# Designing a minibinder against a DUF4364 family protein

A tryptophan on one of the target's helices was the landmark of this site, surrounded by leucines and tyrosines along with some polar and charged residues. The target was a DUF4364 family protein from Bacillota, and the binder was a 90-residue helical miniprotein. All structures and binding effects here were computed, and none was measured.

Target sequence: MIVNVEREPELSLYYLGSVLLKILKSKKVIPIDVLFQEIQNQLKRKIHVDFLYYALDWLFLLSLIKIEEGKVYYENKRTNSAQNQTF

Starting binder: MFLYRLKEILRILRRQSSGRWKELFEYAEKLVDEAIKEGKVDGELFIILDILEAYLHAVKENYPDIVPEELIEAFKDKIKEFYEEIIKNQ

Co-folded model of the target and the binder:
């Protein structure tokens, strides 16, 4: 399993989760492939894309994001729900 | 159904944990599985919320300057949602 080498699984959820939230709050919506490049730029290293998906699943289950048509949306129910839900 | 969302959170935490935490989340998943199988929600499920609260405390201690307040509050809110659902469905 790629996740467990020098990095604890909990660090992947919380550290990557914090970086993802920072990016998403700034941009509000971002294609997944662009998000992957941006997170690697901020970490100053390459990571396996599976780490991105694990962190996204976590944020989704906490109701902080949604994913539609290859794009990730920041969706805190108390902040910008109108721009993401009114379609 | 809130039990499926609770199980999904527990499954992620179990898969991303090791040692004692992994064992606690395995136990918690079994409690949820039994509740789903029997279609019955009772007070034993509050044990799961105690585990989640202890885990959140440990996360805050291990990563005090990394984890954003918003993520912590989202986790607390989710625990509160589960508490209310257990009460409602008991």
């Amino acid at each position: 399993m790629i996740v467990n080498v020098e990095r604890e699984p909990e660090l992947s959820l919380y550290y990557l989760g914090s970086v993802l939230l920072k990016i998403l709050k700034s941009k509000k919506v971002i294609p997944i492939d662009v998000l992957f490049q941006e997170i690697q730029n901020q970490l100053k290293r390459k990571i396996h894309v599976d780490f991105l998906y694990y962190a996204l699943d976590w944020l989704f289950l906490l109701s902080l994001i949604k994913i539609e048509e290859g794009k990730v949306y920041y969706e805190n129910k108390r902040t910008n729900s109108a721009q993401n839900q009114t379609f | 159904m809130f039990l499926y969302r609770l199980k999904e959170i527990l499954r992620i935490l179990r898969r991303q944990s090791s040692g004692r935490w992994k064992e606690l989340f395995e136990y918690a998943e079994k409690l949820v599985d039994e509740a789903i199988k029997e279609g019955k929600v009772d007070g034993e499920l509050f044990i799961i919320l105690d585990i989640l609260e202890a885990y959140l405390h440990a996360v805050k201690e291990n990563y005090p300057d990394i984890v954003p307040e918003e993520l912590i509050e989202a986790f607390k809110d989710k625990i509160k949602e589960f508490y209310e659902e257990i009460i409602k469905n008991q």

Each round made changes to the reference, meaning the best binder so far, and was compared with it.

## Round 1: I9G, E70D, A74G

Ile9 in binder helix 1 rested on target Leu61. In helix 4, Glu70 formed a salt bridge with target Lys25 and hydrogen bonds with Tyr74 and Asn76, while binder Ala74 touched target Leu64.

For binding, this set was predicted to be strongly detrimental, and it was dropped. No reliable binding pose emerged. Glycine removes packing surface and destabilizes helices, and aspartate has a shorter reach than glutamate, so any of the changes could have contributed.

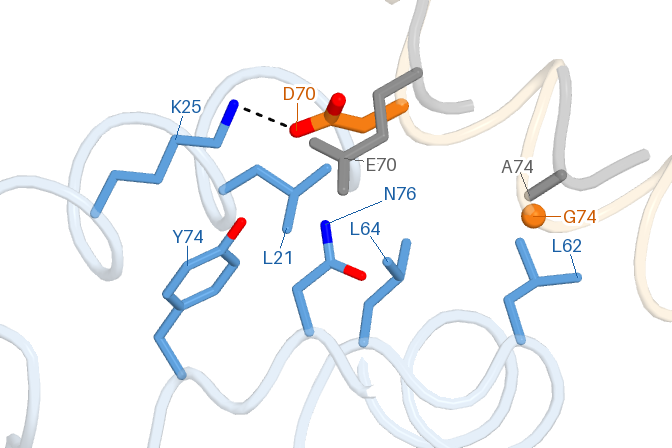
E70D and A74G near target Lys25, Leu64 and Tyr74, with old side chains in gray, new ones in orange and target residues in blue. Each close-up shows one of several predicted models, with close polar atoms joined by dashes; the text follows the consensus of the predictions, so the two can differ.

## Round 2: E70R, F75Y

Both changes fell in binder helix 4, where Glu70 paired with target Lys25 and Phe75 lay against target Trp58.

The computed affinity check flagged a steep drop, so the reference stayed. The binder could not be placed with confidence. Arginine probably repelled the lysine, and the tyrosine hydroxyl may have been awkward to bury.

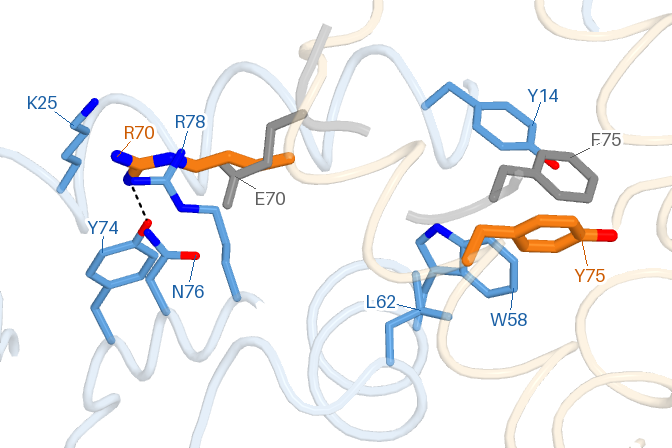
E70R and F75Y with target Lys25, Trp58 and Tyr74.

## Round 3: Q16V, I66V, E70K

Gln16 in binder helix 1 touched target Leu13, the loop residue Ile66 touched target Tyr15, and Glu70 held its salt bridge.

In the prediction, these changes seemed to hurt binding, and they were discarded. The pose was uncertain. Charge reversal opposite target Lys25 was again a plausible cause, though the shorter valines may also have cost packing.

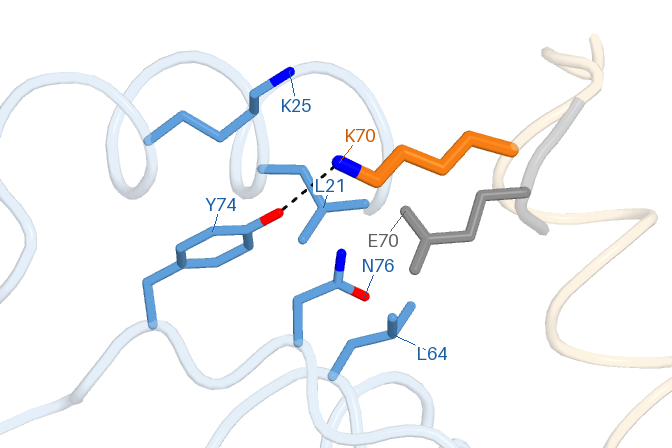
E70K with target Lys25, Tyr74 and Asn76.

## Round 4: E8I, I12L, K78R

In binder helix 1, Glu8 contacted target Leu61, and Ile12 sat against target Leu13, Asp57 and Trp58. Lys78 in helix 4 touched target Leu62 and hydrogen-bonded to Ser63.

The sequence containing these changes was predicted to bind about as tightly as the reference, and was not adopted. Ile8 kept its partner, Leu12 lost target Leu13, and Arg78 bonded to the target's Leu62 backbone. Binder Ile66 gained a backbone hydrogen bond to target Ser18. These trades may have cancelled out.

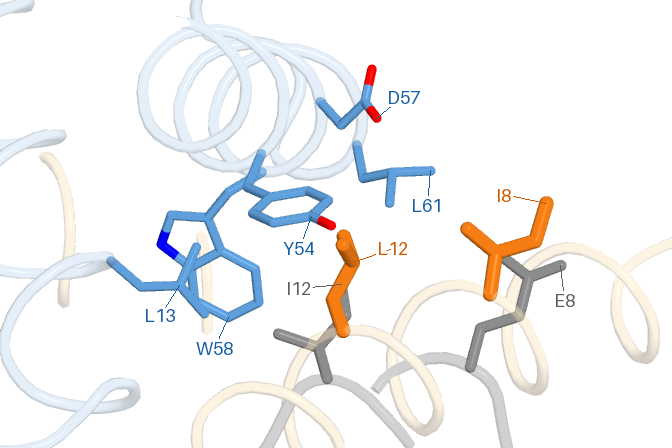
I12L and E8I with target Leu13, Asp57, Trp58 and Leu61.

## Round 5: L13D, A74G, K78R

The binder's own Leu13, in helix 1, leaned on target Trp58. Ala74 and Lys78 met target Leu64 and Leu62, respectively.

This variant's modelled affinity decreased sharply relative to the reference, which was retained. There was no dependable pose to inspect. Burying a carboxylate beside tryptophan was probably costly, and glycine may have loosened helix 4.

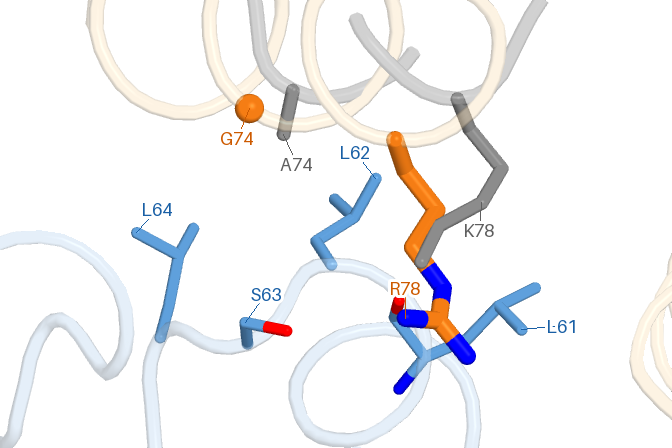
K78R and A74G with target Leu62, Ser63 and Leu64.

## Round 6: Q16N, Y63L

Binder Gln16 lay against target Leu13, while Tyr63, in a binder loop, only grazed target Glu8.

For binding, the pair was predicted to be neutral, and it was not carried forward. Asn16 kept the Leu13 contact and added a backbone-to-backbone hydrogen bond with target Glu10. Leu63 settled against target Leu11 and Tyr14. The contacts did not explain why these additions brought no gain.

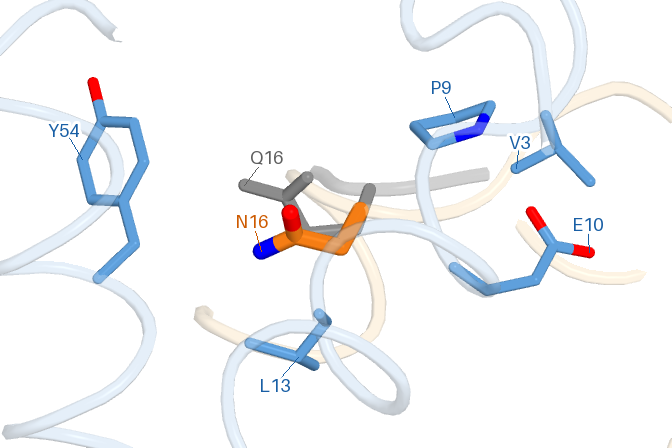
Q16N with target Pro9, Glu10 and Leu13.

## Round 7: I12L, I36V, L71M

Binder Ile12 touched target Leu13, Asp57 and Trp58, and Leu71 in helix 4 touched target Tyr14, Leu21 and Leu62. Ile36 in helix 2 had no lasting target contact.

The computed affinity check flagged a rise, making this the new reference. Leu12 exchanged target Leu13 for Tyr54, Met71 lay against target Tyr14 and Gly17, and Val36 stayed out of the interface. Flexible methionine may have suited the space over a glycine, but no change was tested alone.

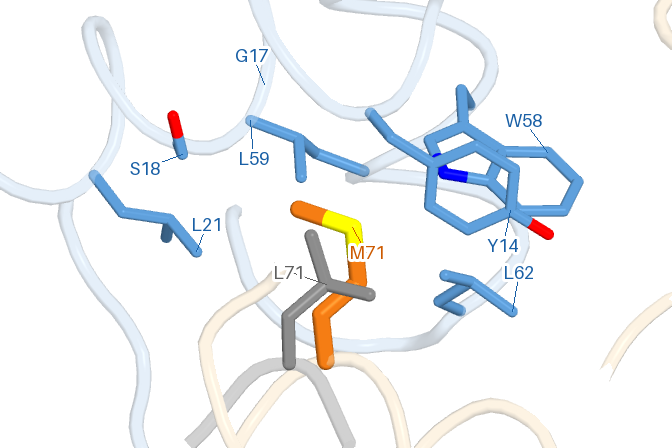
L71M with target Tyr14, Gly17, Leu21 and Leu62.

## Round 8: E70S, M71F

Binder Glu70 still engaged target Lys25 and Tyr74, and its neighbor Met71 covered target Tyr14 and Gly17.

In the model, this pair seemed to hurt binding badly, and it was rejected. No trustworthy pose was found. Serine lacks the charge for a salt bridge, and a rigid phenyl ring may have crowded the target helix.

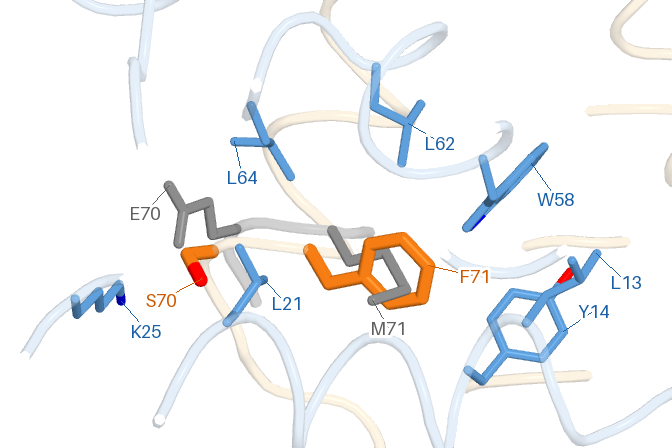
M71F and E70S with target Tyr14, Leu21 and Lys25.

## Round 9: Y63R, I66M, E73Q

In the binder loop, Tyr63 now rested on target Val5 and Pro9, and Ile66 on target Tyr15. Glu73 in helix 4 just brushed target Arg78.

The sequence containing these changes was predicted to bind more loosely, and was set aside. Arg63 hardly reached target Pro9, Met66 spread over target Pro9, Tyr14 and Tyr15, and Gln73 met target Arg78.

The binder also shifted. Its Arg5 gained a salt bridge with target Asp57, among other new contacts, but its Leu12 lost target Asp57 and Trp58. Leaving the tryptophan may have outweighed the gains.

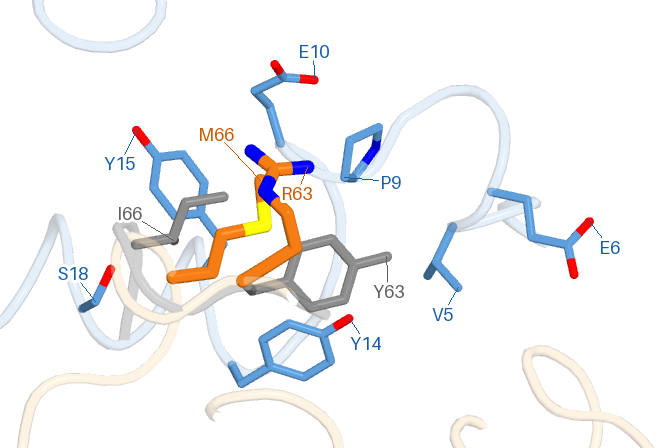
I66M and Y63R with target Val5, Pro9, Tyr14 and Tyr15.

## Round 10: Y63W, I66M

The same binder loop positions were changed: Tyr63, on target Val5 and Pro9, and Ile66, on target Tyr15.

The variant's predicted affinity roughly matched that of the reference, which stayed. Trp63 touched target Val5 and Glu6, and Met66 touched target Pro9, Glu10 and Tyr15. Binder Glu73 gained a salt bridge to target Arg78, perhaps offset by Leu12 losing target Tyr54 and Lys78 losing a hydrogen bond to the target's Leu61 backbone.

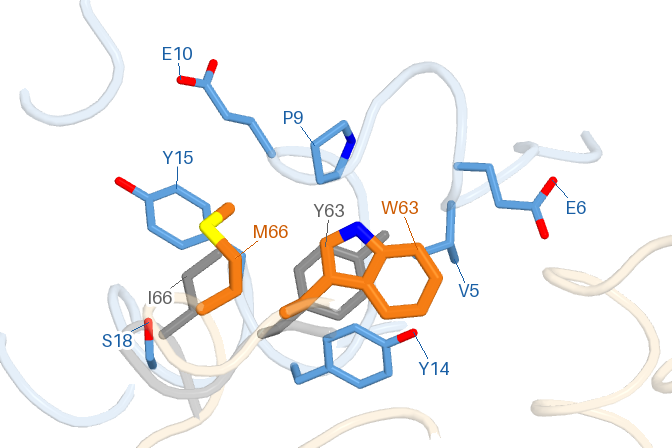
I66M and Y63W with target Val5, Glu6, Pro9 and Tyr15.

## Round 11: R15W, E70H, E81N

Arg15 in binder helix 1 skimmed the target's N-terminus and Tyr54. In helix 4, Glu70 paired with target Lys25, while Glu81 had no regular target partner.

For binding, the set was predicted to be highly detrimental, and it was dropped. Its pose was unresolved. Mostly uncharged histidine probably forfeited the salt bridge, though the bulky tryptophan could also have interfered.

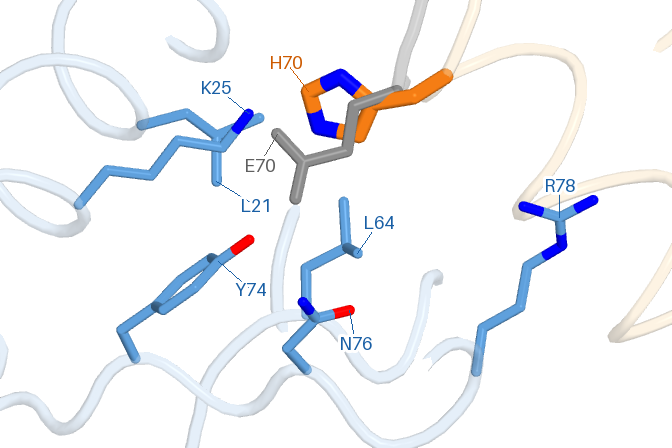
E70H with target Lys25, Leu64 and Tyr74.

## Round 12: Q16N, Y55H

Binder Gln16 touched target Ser12 and Leu13, hydrogen-bonding to the latter's backbone. Tyr55 in binder helix 3 pressed against target Tyr14.

The computed affinity came back higher, and this became the reference. Asn16 made a backbone-to-backbone hydrogen bond with target Glu10 and also bonded to Ser12, while His55 hydrogen-bonded to target Tyr14. Binder Leu12 regained target Leu13.

The smaller polar side chains may have allowed a closer fit. Since Q16N had brought no gain alongside Y63L, either His55 or the altered background probably mattered.

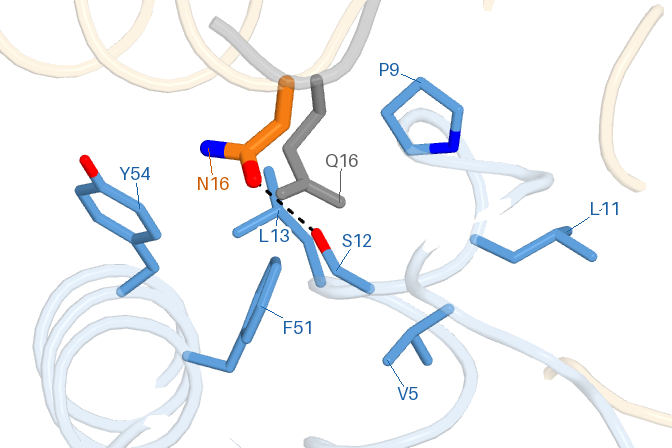
Q16N with target Leu11, Ser12 and Leu13.

## Round 13: Y63K, V67S, E70D

In the binder loop, Tyr63 hydrogen-bonded to target Glu8 and touched Leu11, and Val67 rested on target Tyr14. Glu70 engaged target Lys25, Tyr74 and Asn76.

In the prediction, these changes seemed to hurt binding severely, and none was kept. With no credible pose, the cause was uncertain. Aspartate may have fallen short of its partners despite keeping the charge, and the more polar loop probably lost hydrophobic packing.

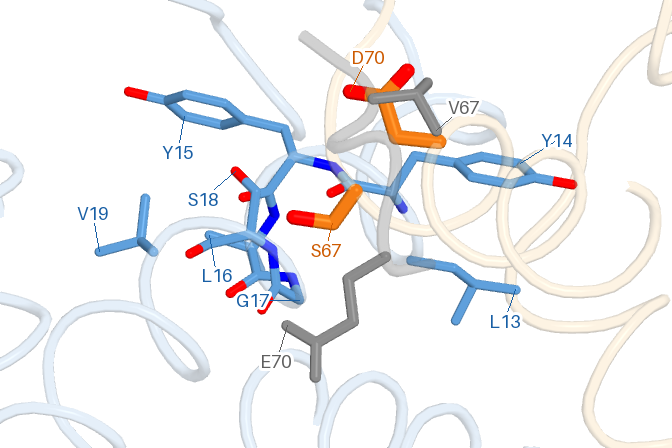
E70D and V67S laid onto the earlier design's pose, with target Tyr14, Tyr15 and Ser18.

## Round 14: L12Y, A74E

Binder Leu12 nestled among target Leu13, Tyr54, Asp57 and Trp58, and Ala74 faced target Leu64.

The sequence containing both changes was predicted to bind far more loosely, leaving the reference in place. It could not be positioned reliably. Tyrosine was probably too large for the pocket, and glutamate may have pushed a charge against leucine.

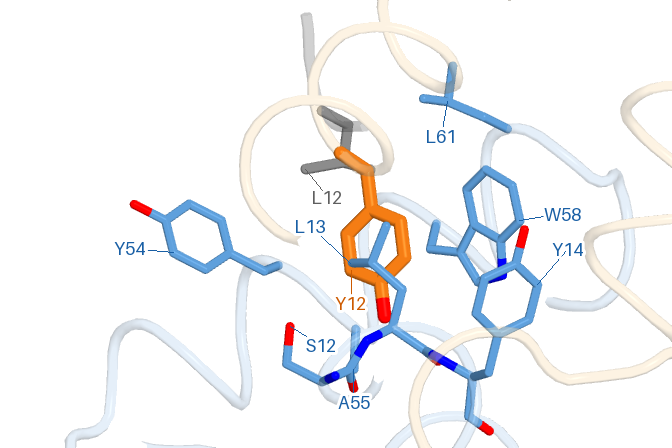
L12Y laid onto the earlier design's pose, with target Leu13, Tyr54 and Trp58.

## Round 15: L12I, H55Y

Both changes restored starting residues. Binder Leu12 occupied the pocket by target Tyr54 and Trp58, and His55 hydrogen-bonded to target Tyr14.

The variant's modelled affinity decreased greatly relative to the reference, so Leu12 and His55 stayed. Ile12 traded target Tyr54 for Leu61, Tyr55 both touched and hydrogen-bonded to target Tyr14, and binder Asn16 lost its bond to target Ser12. A subtly poorer fit was plausible, but the contacts did not fully explain so large a drop.

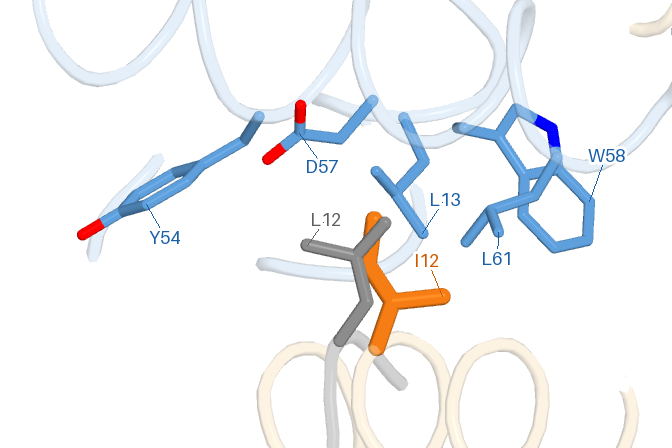
L12I with target Tyr54, Trp58 and Leu61.

## Round 16: L13V, A74S

Binder Leu13 contacted target Trp58, and binder Ala74 contacted target Leu64.

For binding, the pair was predicted to be detrimental, and it was discarded. Both new residues kept those partners, but binder Leu12 lost target Leu13 and binder Ile66 lost target Met1. Valine is shorter than leucine and serine more polar than alanine, and both favor helices less, which may have loosened the fit.

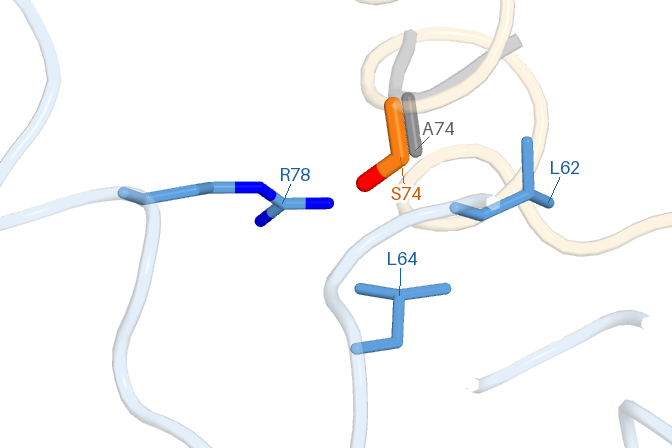
A74S with target Leu62, Leu64 and Arg78.

## Round 17: E8A, I9M

Glu8 and Ile9, neighbors in binder helix 1, both leaned on target Leu61.

The computed affinity check flagged an increase, and this became the reference. Ala8 only grazed Leu61, whereas Met9 reached both target Leu61 and Trp58. Binder Asp77 lost its packing against target Arg78. Methionine's reach and alanine's preference for helices could each have helped.

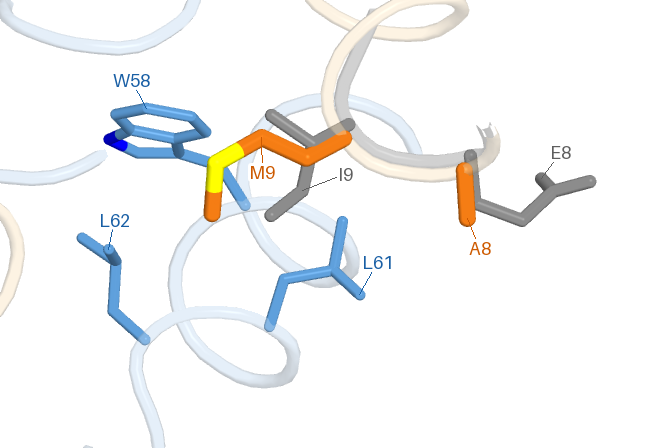
I9M and E8A with target Trp58, Leu61 and Leu62.

## What this target wants from a binder

The best design came from round 17 and carried E8A, I9M, I12L, Q16N, I36V, Y55H and L71M. It was predicted to bind far better than the start, with a confidently modelled interface.

Final binder: MFLYRLKAMLRLLRRNSSGRWKELFEYAEKLVDEAVKEGKVDGELFIILDILEAHLHAVKENYPDIVPEEMIEAFKDKIKEFYEEIIKNQ

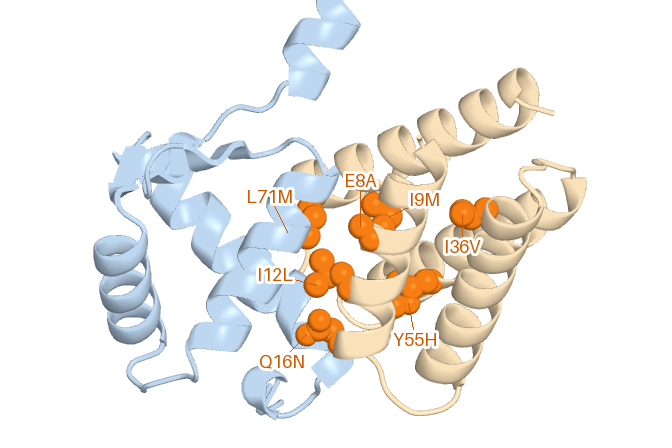
The final complex, with the target in pale blue, the binder in pale orange and side chains that differ from the start as orange spheres.

The predictions favored a hydrophobic cluster around target Trp58, supplied by binder Met9, Leu12, Leu13 and Phe75. A second cluster covered target Tyr14, with binder Val59, Val67 and flexible Met71 providing packing and His55 a hydrogen bond. Small, nonpolar Ala74 appeared to suit target Leu64.

Among polar residues, the favored design placed Asn16 by target Glu10 and Ser12, Asp77 in a salt bridge with target Arg78, Lys78 by target Ser63, and Glu70 against target Lys25, Tyr74 and Asn76. Every variant lacking Glu70 fared worse, although each carried other changes too.

The predictions argued against shortening, neutralizing or reversing that glutamate, against glycine or polar residues at binder position 74, and against excess bulk at 12 or charge at 13. Replacing loop residues 63 and 66 never produced a gain. Because changes always came in groups, these preferences remained inferences.